Interviewer: The target is a bacterial amino acid transporter, possibly just one domain of it, with this sequence: MDGMTYEHSPLGMWAPVSLNEVSARFVGVKTPWWVAGGLAIELAVGHRIRNHDDIDVLLLRRDQLTVQQVLPDWQWWAADPPGSLRPWIPGKELPAEVHDIWCQPGPGAPWQIQFMLDESYEQEWVSRRDSRVRRTIDTLGLTSTSGIPYLAPDVQLFYKAGAPRPKDEEDFTAVLPTLTDQQRRWLTHAITQAYGPHSWIDRLRA

The starting design is this minibinder: VDLSAVLYIFHDDSGNITKARLTIRSDGHVISSFSADSASAAEEMKEFAKSNGFELIHETDHDDIIYYYFREQ

This is the structural model for those sequences.
């Protein structure tokens, strides 16, 4: 290893930073980024739905080194393989199978931000679940009233639909009334394509 | 010595649990791994981790697997 320790980071507790701190770290960054996960759903709804123990930020894989640019003195740990953490070497691109990065401000500190890497081809986002589910990067997210970019709720729900946990069902129920007809149609098509028959489809059509 | 555990819950395309695996690590090295092909085993493995002093610290998912990360208390 190029001077990096092989010791794993102990799995510590999560104490996420605020959305405002995430946004502040991205000031001046020209590559796209989005708040993801349950917080993206809350931004879409406009109010708190439930407690969140972490904060997720989506980047395109081609832009992965932005993590090191916005958190230059932090510890970055790649989930490689998923379920296991290893140090991420400065400047080295992660293998295609790595998509979660845990970040802490220093050794022994709580985990504060998770980054997730999704795929792209030219001007399109390409979903990791099914490469036939894709759309232009310009449509992938929305912006909150405070200027925070977040994944559009149809895209975020698509990822939650694969194997919904109880909190994913809460998020779906909370955001469903706010979905536009276009978002409902896109999500219905994406779920059908990637997962086949699905209990959310009837609720999306109601 | 830092003990950690990760529970992997595998699903089919319909969202049904098809397999569960509980992997225990000491200082990053796997020291035990348990696998079973049933939904009831998934719940048993989760209860095993909790009763042996592991606390859940993070949940994430991708590629039809839900990951439950635990640390020793």
């Amino acid at each position: 290893m190029d001077g990096m320790t092989y010791e794993h980071s102990p799995l510590g507790m999560w104490a996420p930073v605020s959305l405002n701190e995430v946004s502040a770290r991205f000031v001046g960054v020209k590559t796209p980024w989005w708040v993801a996960g349950g917080l993206a759903i809350e931004l879409a709804v406009g109010h708190r739905i439930r407690n969140h123990d972490d904060i997720d930020v989506l980047l395109l894989r081609r832009d992965q080194l932005t993590v090191q640019q916005v958190l230059p003195d932090w510890q970055w740990w790649a989930a490689d393989p998923p379920g296991s953490l290893r140090p991420w070497i400065p400047g080295k691109e992660l293998p295609a199978e790595v998509h979660d990065i845990w970040c802490q401000p220093g050794p022994g500190a709580p985990w504060q931000i998770q980054f997730m890497l999704d795929e792209s081809y030219e001007q399109e986002w390409v979903s990791r679940r099914d490469s036939r589910v894709r759309r232009t990067i310009d449509t992938l997210g929305l912006t909150s009233t405070s200027g925070i970019p977040y994944l559009a709720p149809d895209v975020q729900l698509f990822y939650k639909a694969g194997a919904p946990r109880p909190k994913d069902e809460e998020d779906f129920t909370a955001v469903l009334p706010t979905l536009t007809d276009q978002q409902r149609r896109w999500l219905t098509h994406a779920i059908t394509q990637a997962y086949g028959p699905h209990s959310w489809i009837d609720r999306l059509r109601a | 010595v830092d003990l950690s555990a990760v529970l992997y819950i595998f699903h089919d395309d319909s969202g049904n649990i098809t397999k569960a695996r509980l992997t225990i690590r000491s200082d990053g090295h796997v020291i035990s791994s348990f696998s079973a092909d049933s939904a009831s085993a998934a719940e048993e493995m989760k209860e095993f981790a909790k009763s042996n002093g592991f606390e859940l610290i993070h949940e994430t998912d991708h590629d039809d697997i839900i990951y439950y990360y635990f640390r020793e208390q």

Designer: Every structure and every effect on binding here is a computer prediction, not a measurement.

Interviewer: The binder's R71, on strand 5, lies against the target's L11 and G12. Would R71Q be a gain or a loss for binding?

Designer: A predicted gain, so this mutant becomes the template. Q71 hydrogen bonds to the backbone of target G12, although binder Y69 loses contact with L11. The shorter, neutral amide probably suits this loop's exposed backbone better than a long, charged arginine.

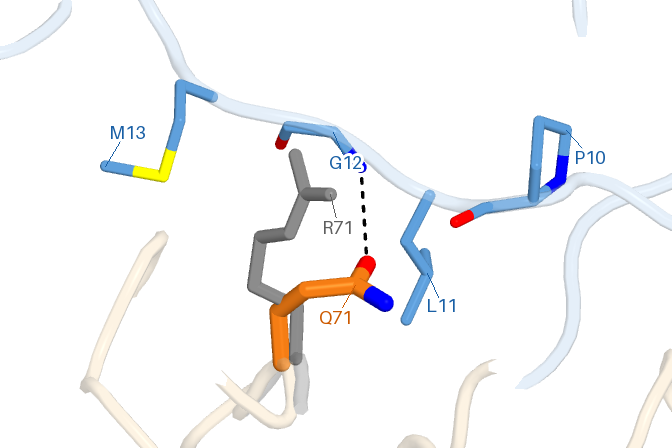
R71Q beside target P10, L11, G12 and M13, with the old side chain gray, the new one orange and target residues blue. Only one of the repeated predictions is pictured each time, with dashes for its possible hydrogen bonds; the text goes by what most predictions agree on, which may be fewer bonds.

Interviewer: Binder H62, on strand 4, touches target P82 and H99 and hydrogen bonds to H99. Does the binder attach better after H62L?

Designer: No, it is predicted to attach far less well, with no reliable placement on the target. Leucine's side chain cannot hydrogen bond, which suggests that the polar ring matters here.

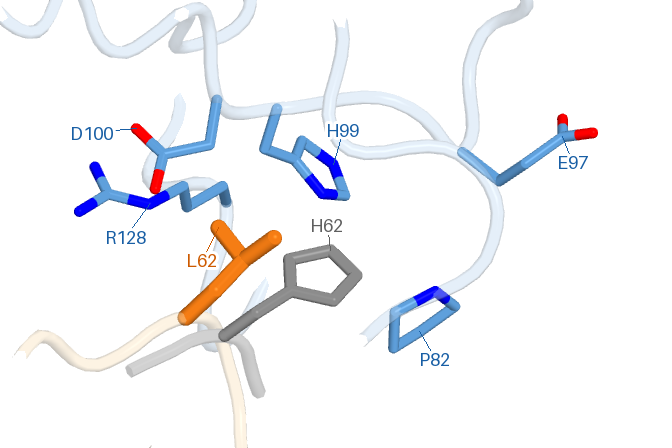
H62L with target P82, E97, H99, D100 and R128.

Interviewer: Binder I57, also on strand 4, rests against target M13 and W102. Is the I57F mutant a stronger or weaker binder than the template?

Designer: Much weaker, by the prediction. F57 reaches target L11, G12, W14 and W102, but binder Q71 loses its bond to G12. The bulky ring may crowd that loop, so touching more residues need not mean a better fit.

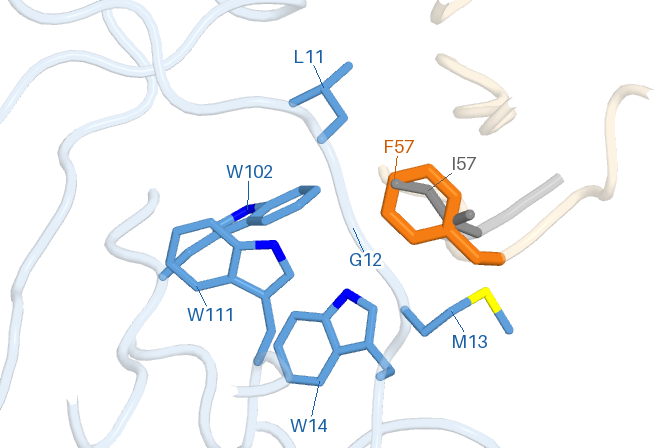
I57F with target L11, G12, M13, W14, W102 and W111.

Interviewer: Next along the strand, H58 contacts target W14, D54 and W102, with hydrogen bonds to D54 and Q114. Does H58K weaken the interaction?

Designer: No, the modelled interaction tightens, and H58K joins R71Q in the template. K58 lies against target W14, D54, W102 and Q114 and forms salt bridges with D54 and D56. Elsewhere, binder E55 picks up target M13, while binder T60 loses a hydrogen bond to target D100. Lysine seems well matched, with a hydrocarbon stem for the tryptophans and a positive tip for the aspartates.

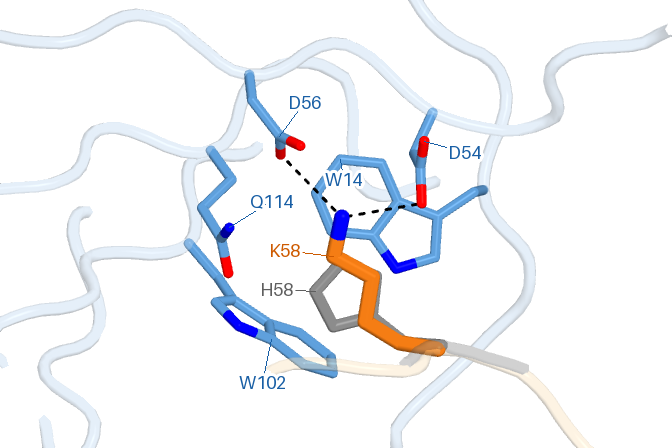
H58K with target W14, D54, D56, W102 and Q114.

Interviewer: In this template, binder I57 touches target L11, M13 and W102. Tell me plainly whether I57Q helps or harms binding.

Designer: It is predicted to help, and the template takes it on. Q57 keeps the M13 contact and hydrogen bonds to the backbone of target W14. Binder R25 gains a hydrogen bond to target S84, E59 settles against target R165, and D61 pairs with target R128. Binder V6 and E55 loosen from target G83 and M13, respectively. Given the phenylalanine result, I infer that a slender, polar side chain fits here better than hydrophobic bulk.

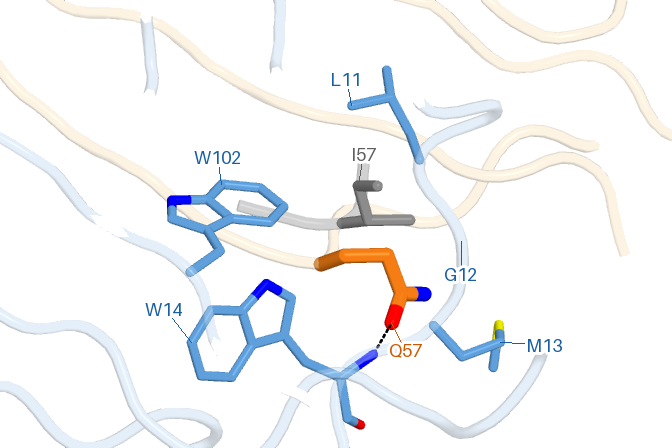
I57Q with target L11, G12, M13, W14 and W102.

Interviewer: Binder H29, on strand 3, only grazes target H8. Should I prioritize H29T when choosing binders to make?

Designer: There is no particular reason to. Predicted binding is about unchanged, so the template stays. T29 has no lasting contact with the target, and the bond from binder R25 to target S84 drops out. Neither loss seems to matter much.

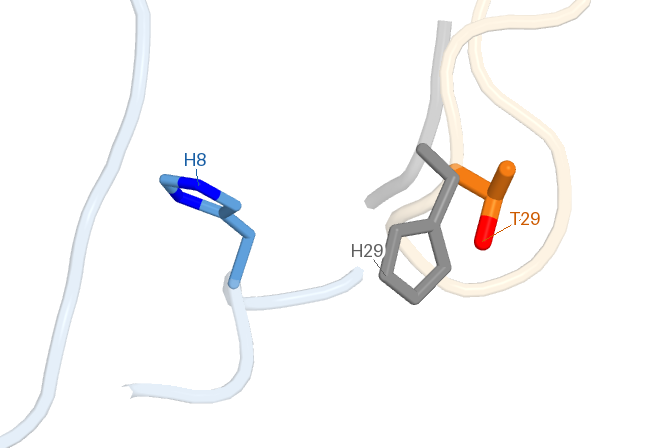
H29T with target H8.

Interviewer: Binder V6, on strand 1, brushes target L11 and G83. Would V6A be a gain or a loss?

Designer: A large predicted loss, leaving no convincing bound arrangement. Such light contacts don't explain that. Valine favors strands, and its branched side chain may support the binder's sheet or the neighbors that meet the target.

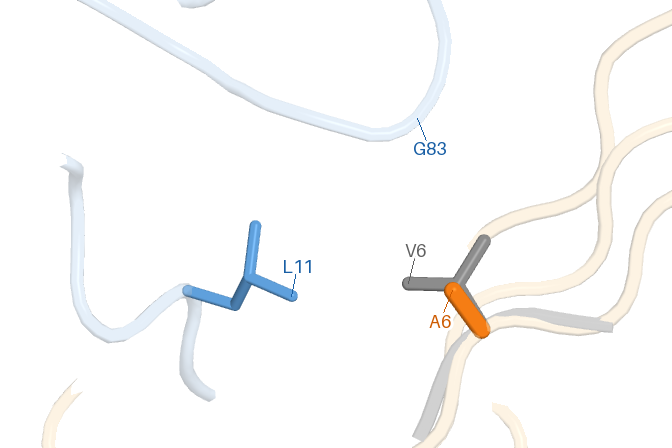
V6A laid onto the template's pose, with target L11 and G83.

Interviewer: Binder K58 sits among target W14, W102 and Q114 and pairs with D54 and D56. Does the binder attach better with K58D?

Designer: No, far less well in the prediction, which cannot place it with confidence. Aspartate would bring a negative charge toward two target aspartates, and it probably covers the tryptophans less well than histidine or lysine.

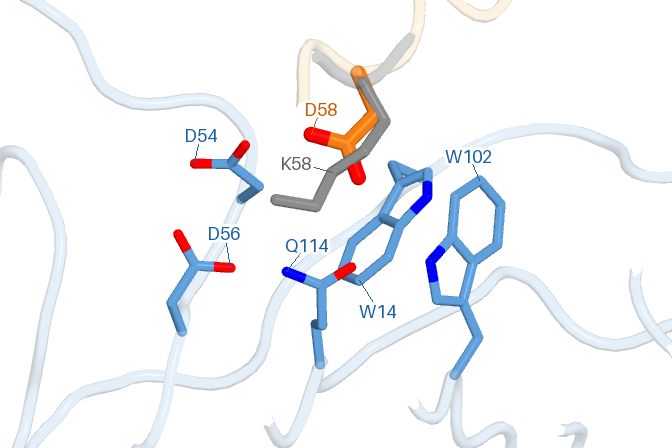
K58D laid onto the template's pose, with target W14, D54, D56, W102 and Q114.

Interviewer: D13, in a binder loop, has only marginal contact with target Y195. Is the D13F mutant stronger or weaker?

Designer: Neither. It is computed to be about on par with the template, which keeps D13. F13 does rest against Y195, while binder R25 and D61 lose their links to target S84 and R128. An aromatic contact at this edge apparently brings little net benefit.

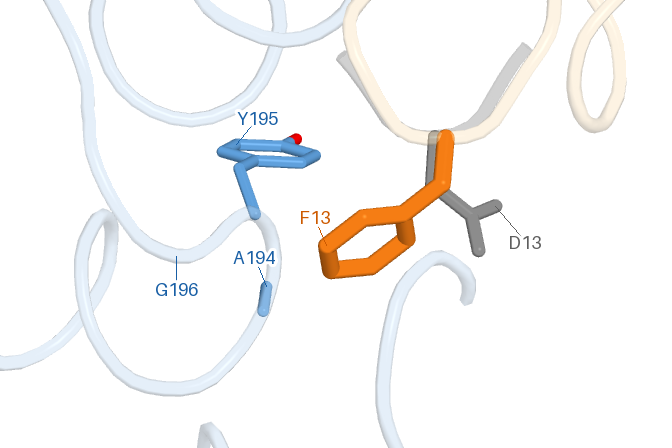
D13F with target A194, Y195 and G196.

Interviewer: Binder Y69, on strand 5, contacts target L11, G83 and W102 and hydrogen bonds to the G83 backbone. Does Y69F weaken the interaction?

Designer: Yes, the predicted interaction weakens sharply, and no dependable pose emerges. Phenylalanine lacks only the hydroxyl, so that group's bond to G83 is likely an anchor.

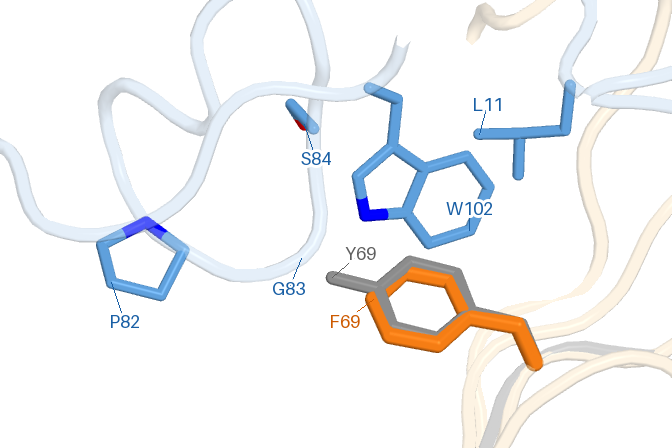
Y69F laid onto the template's pose, with target L11, P82, G83, S84 and W102.

Interviewer: D64, in a binder loop, just reaches target R129. Does D64W help or harm?

Designer: It does great harm to predicted binding. The binder adopts a different pose, with W64 against target A79, G83, L85, D100 and W102 and hydrogen bonded to Q114. The tryptophan may compete for the patch that strands 4 and 5 otherwise occupy, giving a poorer arrangement overall.

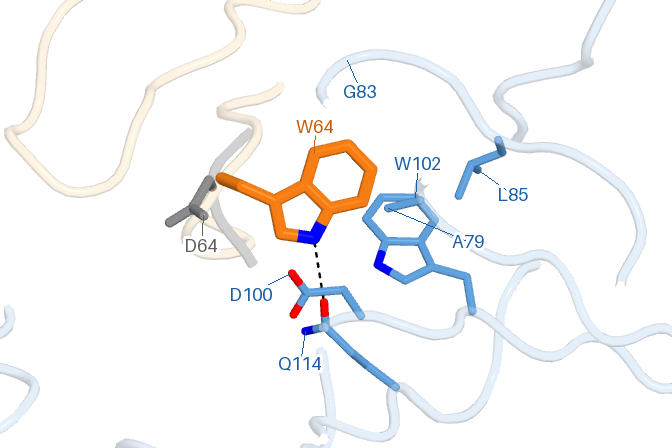
D64W with the template laid onto the new pose, showing target A79, G83, L85, D100, W102 and Q114.

Interviewer: Binder G28, another loop residue, skims target H8, S9 and P10. Should I prioritize G28L?

Designer: No, deprioritize it, because expected binding falls steeply. L28 presses on target H8 and S9, and binder Q57 gains contact with target W14, while binder R25 and D61 let go of S84 and R128. Those two links also vanish with D13F, so they hardly explain the drop. Perhaps the loop needs glycine's backbone freedom, or leucine nudges the binder out of position.

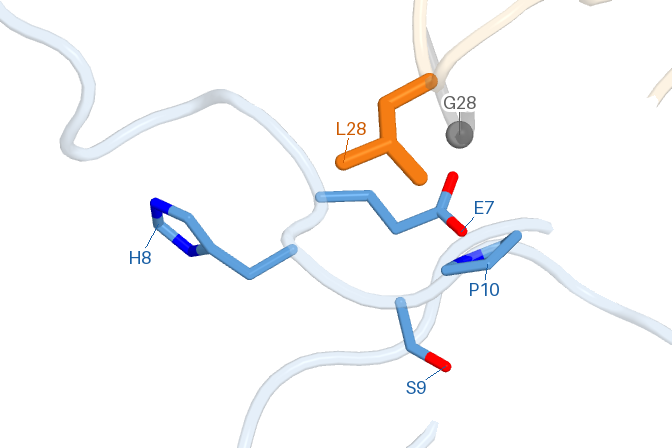
G28L with target E7, H8, S9 and P10.

Interviewer: Back to binder Y69, with its contacts to target L11, G83 and W102 and its bond to G83. Would Y69G be a gain or a loss?

Designer: A heavy loss in the prediction, with no trustworthy pose. Glycine removes both ring and hydroxyl and may also destabilize the strand. As with Y69F, the side-chain bond to G83 becomes impossible.

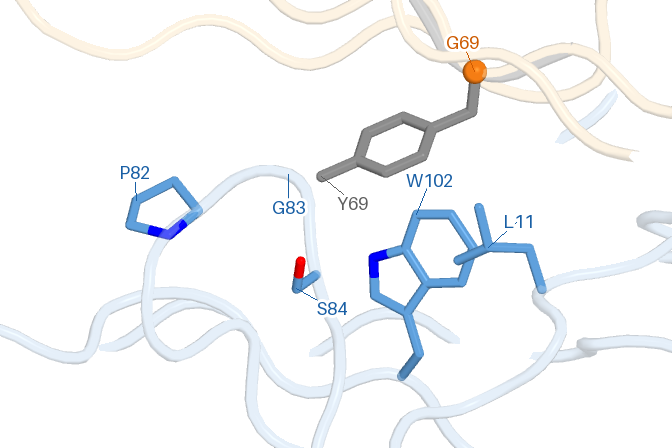
Y69G laid onto the template's pose, with target L11, P82, G83, S84 and W102.

Interviewer: And binder D13, at the fringe of target Y195: does the binder attach better after D13H?

Designer: No, it is predicted to attach about as before, and the template stands. H13 only brushes target A194 and Y195, and binder R25 loses its bond to target S84. With aspartate, phenylalanine and histidine all faring alike, the position looks tolerant.

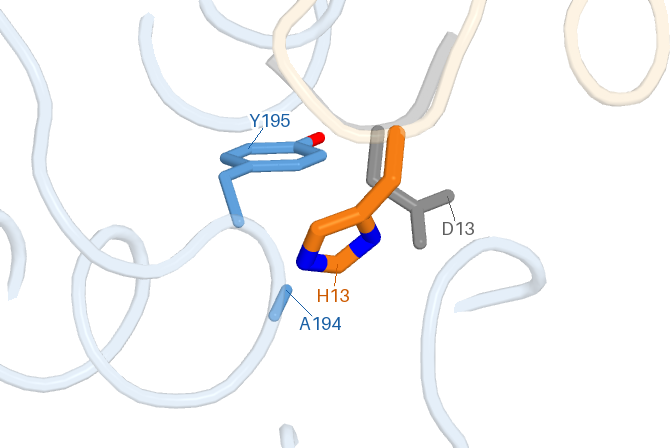
D13H with target A194 and Y195.

Interviewer: G15, in the same binder loop, lightly touches target G162 and A163. Is the G15P mutant stronger or weaker?

Designer: Weaker, as modelled, so G15 stays. P15 makes no consistent target contact, and the bond from binder R25 to target S84 goes. The contacts say little about why, but proline's rigid backbone may distort a turn that glycine accommodates.

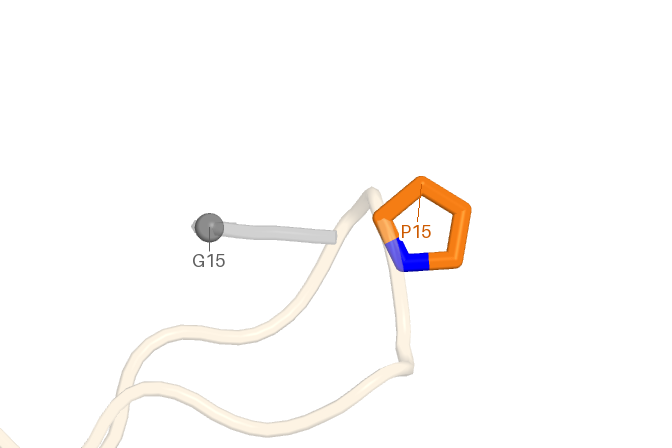
G15P with the template laid onto the new pose, and no target residue close enough to be drawn.

Interviewer: Returning to binder V6 and its slight contact with target L11 and G83, does V6R weaken the interaction?

Designer: Yes, severely, according to the prediction, and the binder finds no well-defined position. Since both small alanine and long, charged arginine fare badly, I suspect this spot needs a compact, branched hydrophobic residue.

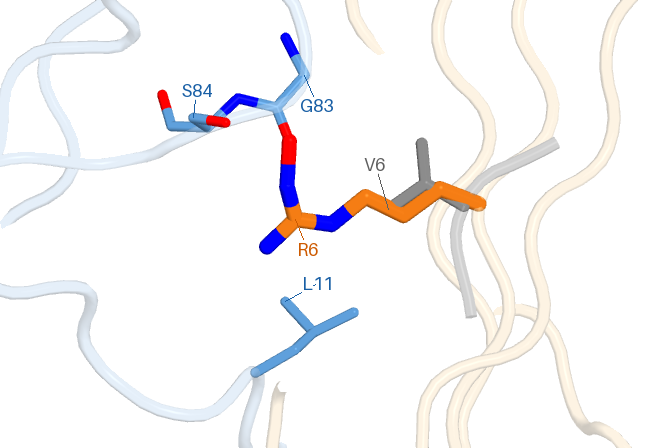
V6R with target L11, G83 and S84.

Interviewer: Binder R25, on strand 2, hydrogen bonds to target S84 and the backbone of G83. Does R25L help or harm?

Designer: Neither, really. Computed binding is about the same, and the template keeps R25. L25 merely grazes target L11, while binder S4 gains a hydrogen bond to the backbone of target P10. Binder E59 no longer lies against target R165, and binder D61 loses its salt bridge to target R129. The arginine's bonds appear dispensable, or the new bond may compensate.

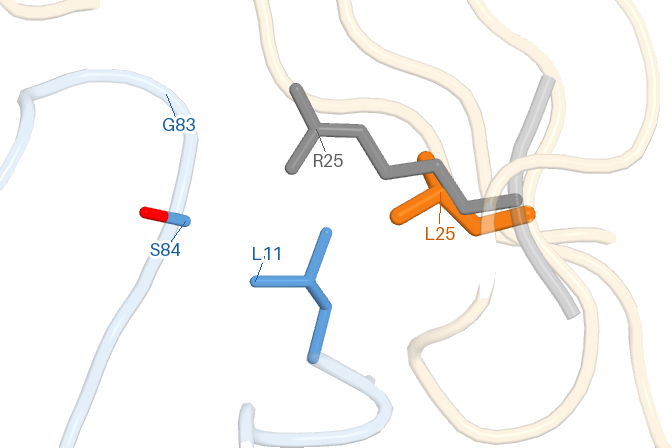
R25L with target L11, G83 and S84.

Interviewer: Which design comes out best overall?

Designer: The one with R71Q+H58K+I57Q, which is predicted to bind far better than the starting design and has a confidently modelled interface. Its sequence is: VDLSAVLYIFHDDSGNITKARLTIRSDGHVISSFSADSASAAEEMKEFAKSNGFELQKETDHDDIIYYYFQEQ

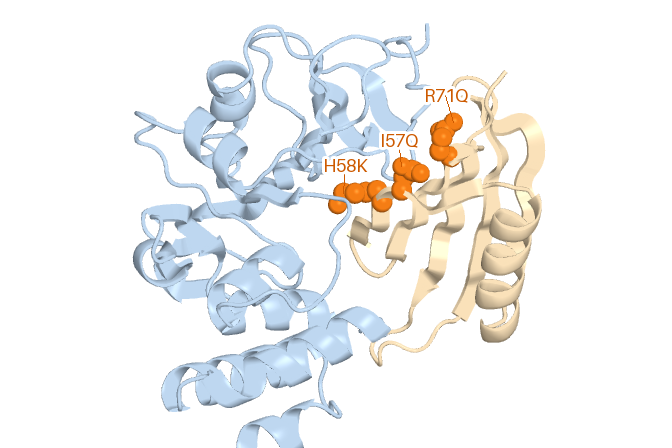
The whole final complex, with the target pale blue, the binder pale orange and the side chains that differ from the start as orange spheres.

Interviewer: What does this target want from a binder?

Designer: The predictions favor an interface carried by binder strands 4 and 5. Position 58 suits a long, positive side chain that passes target W14 and W102 to reach D54 and D56. Glutamines at 57 and 71 supply hydrogen bonds to the target backbone at W14 and G12. Histidine at 62 pairs with target H99, and tyrosine at 69 offers its hydroxyl to target G83. Binder E59 and D61 complement target R165, K167, R128 and R129, although neither is mutated here, so their importance is uncertain.

The predictions also favor keeping binder V6, G15 and G28 despite their light contacts, while positions 13, 25 and 29 tolerate the substitutions tried. They argue against a negative charge at 58, against removing the hydrogen-bonding groups at 62 and 69, and against adding hydrophobic bulk at 28, 57 or 64.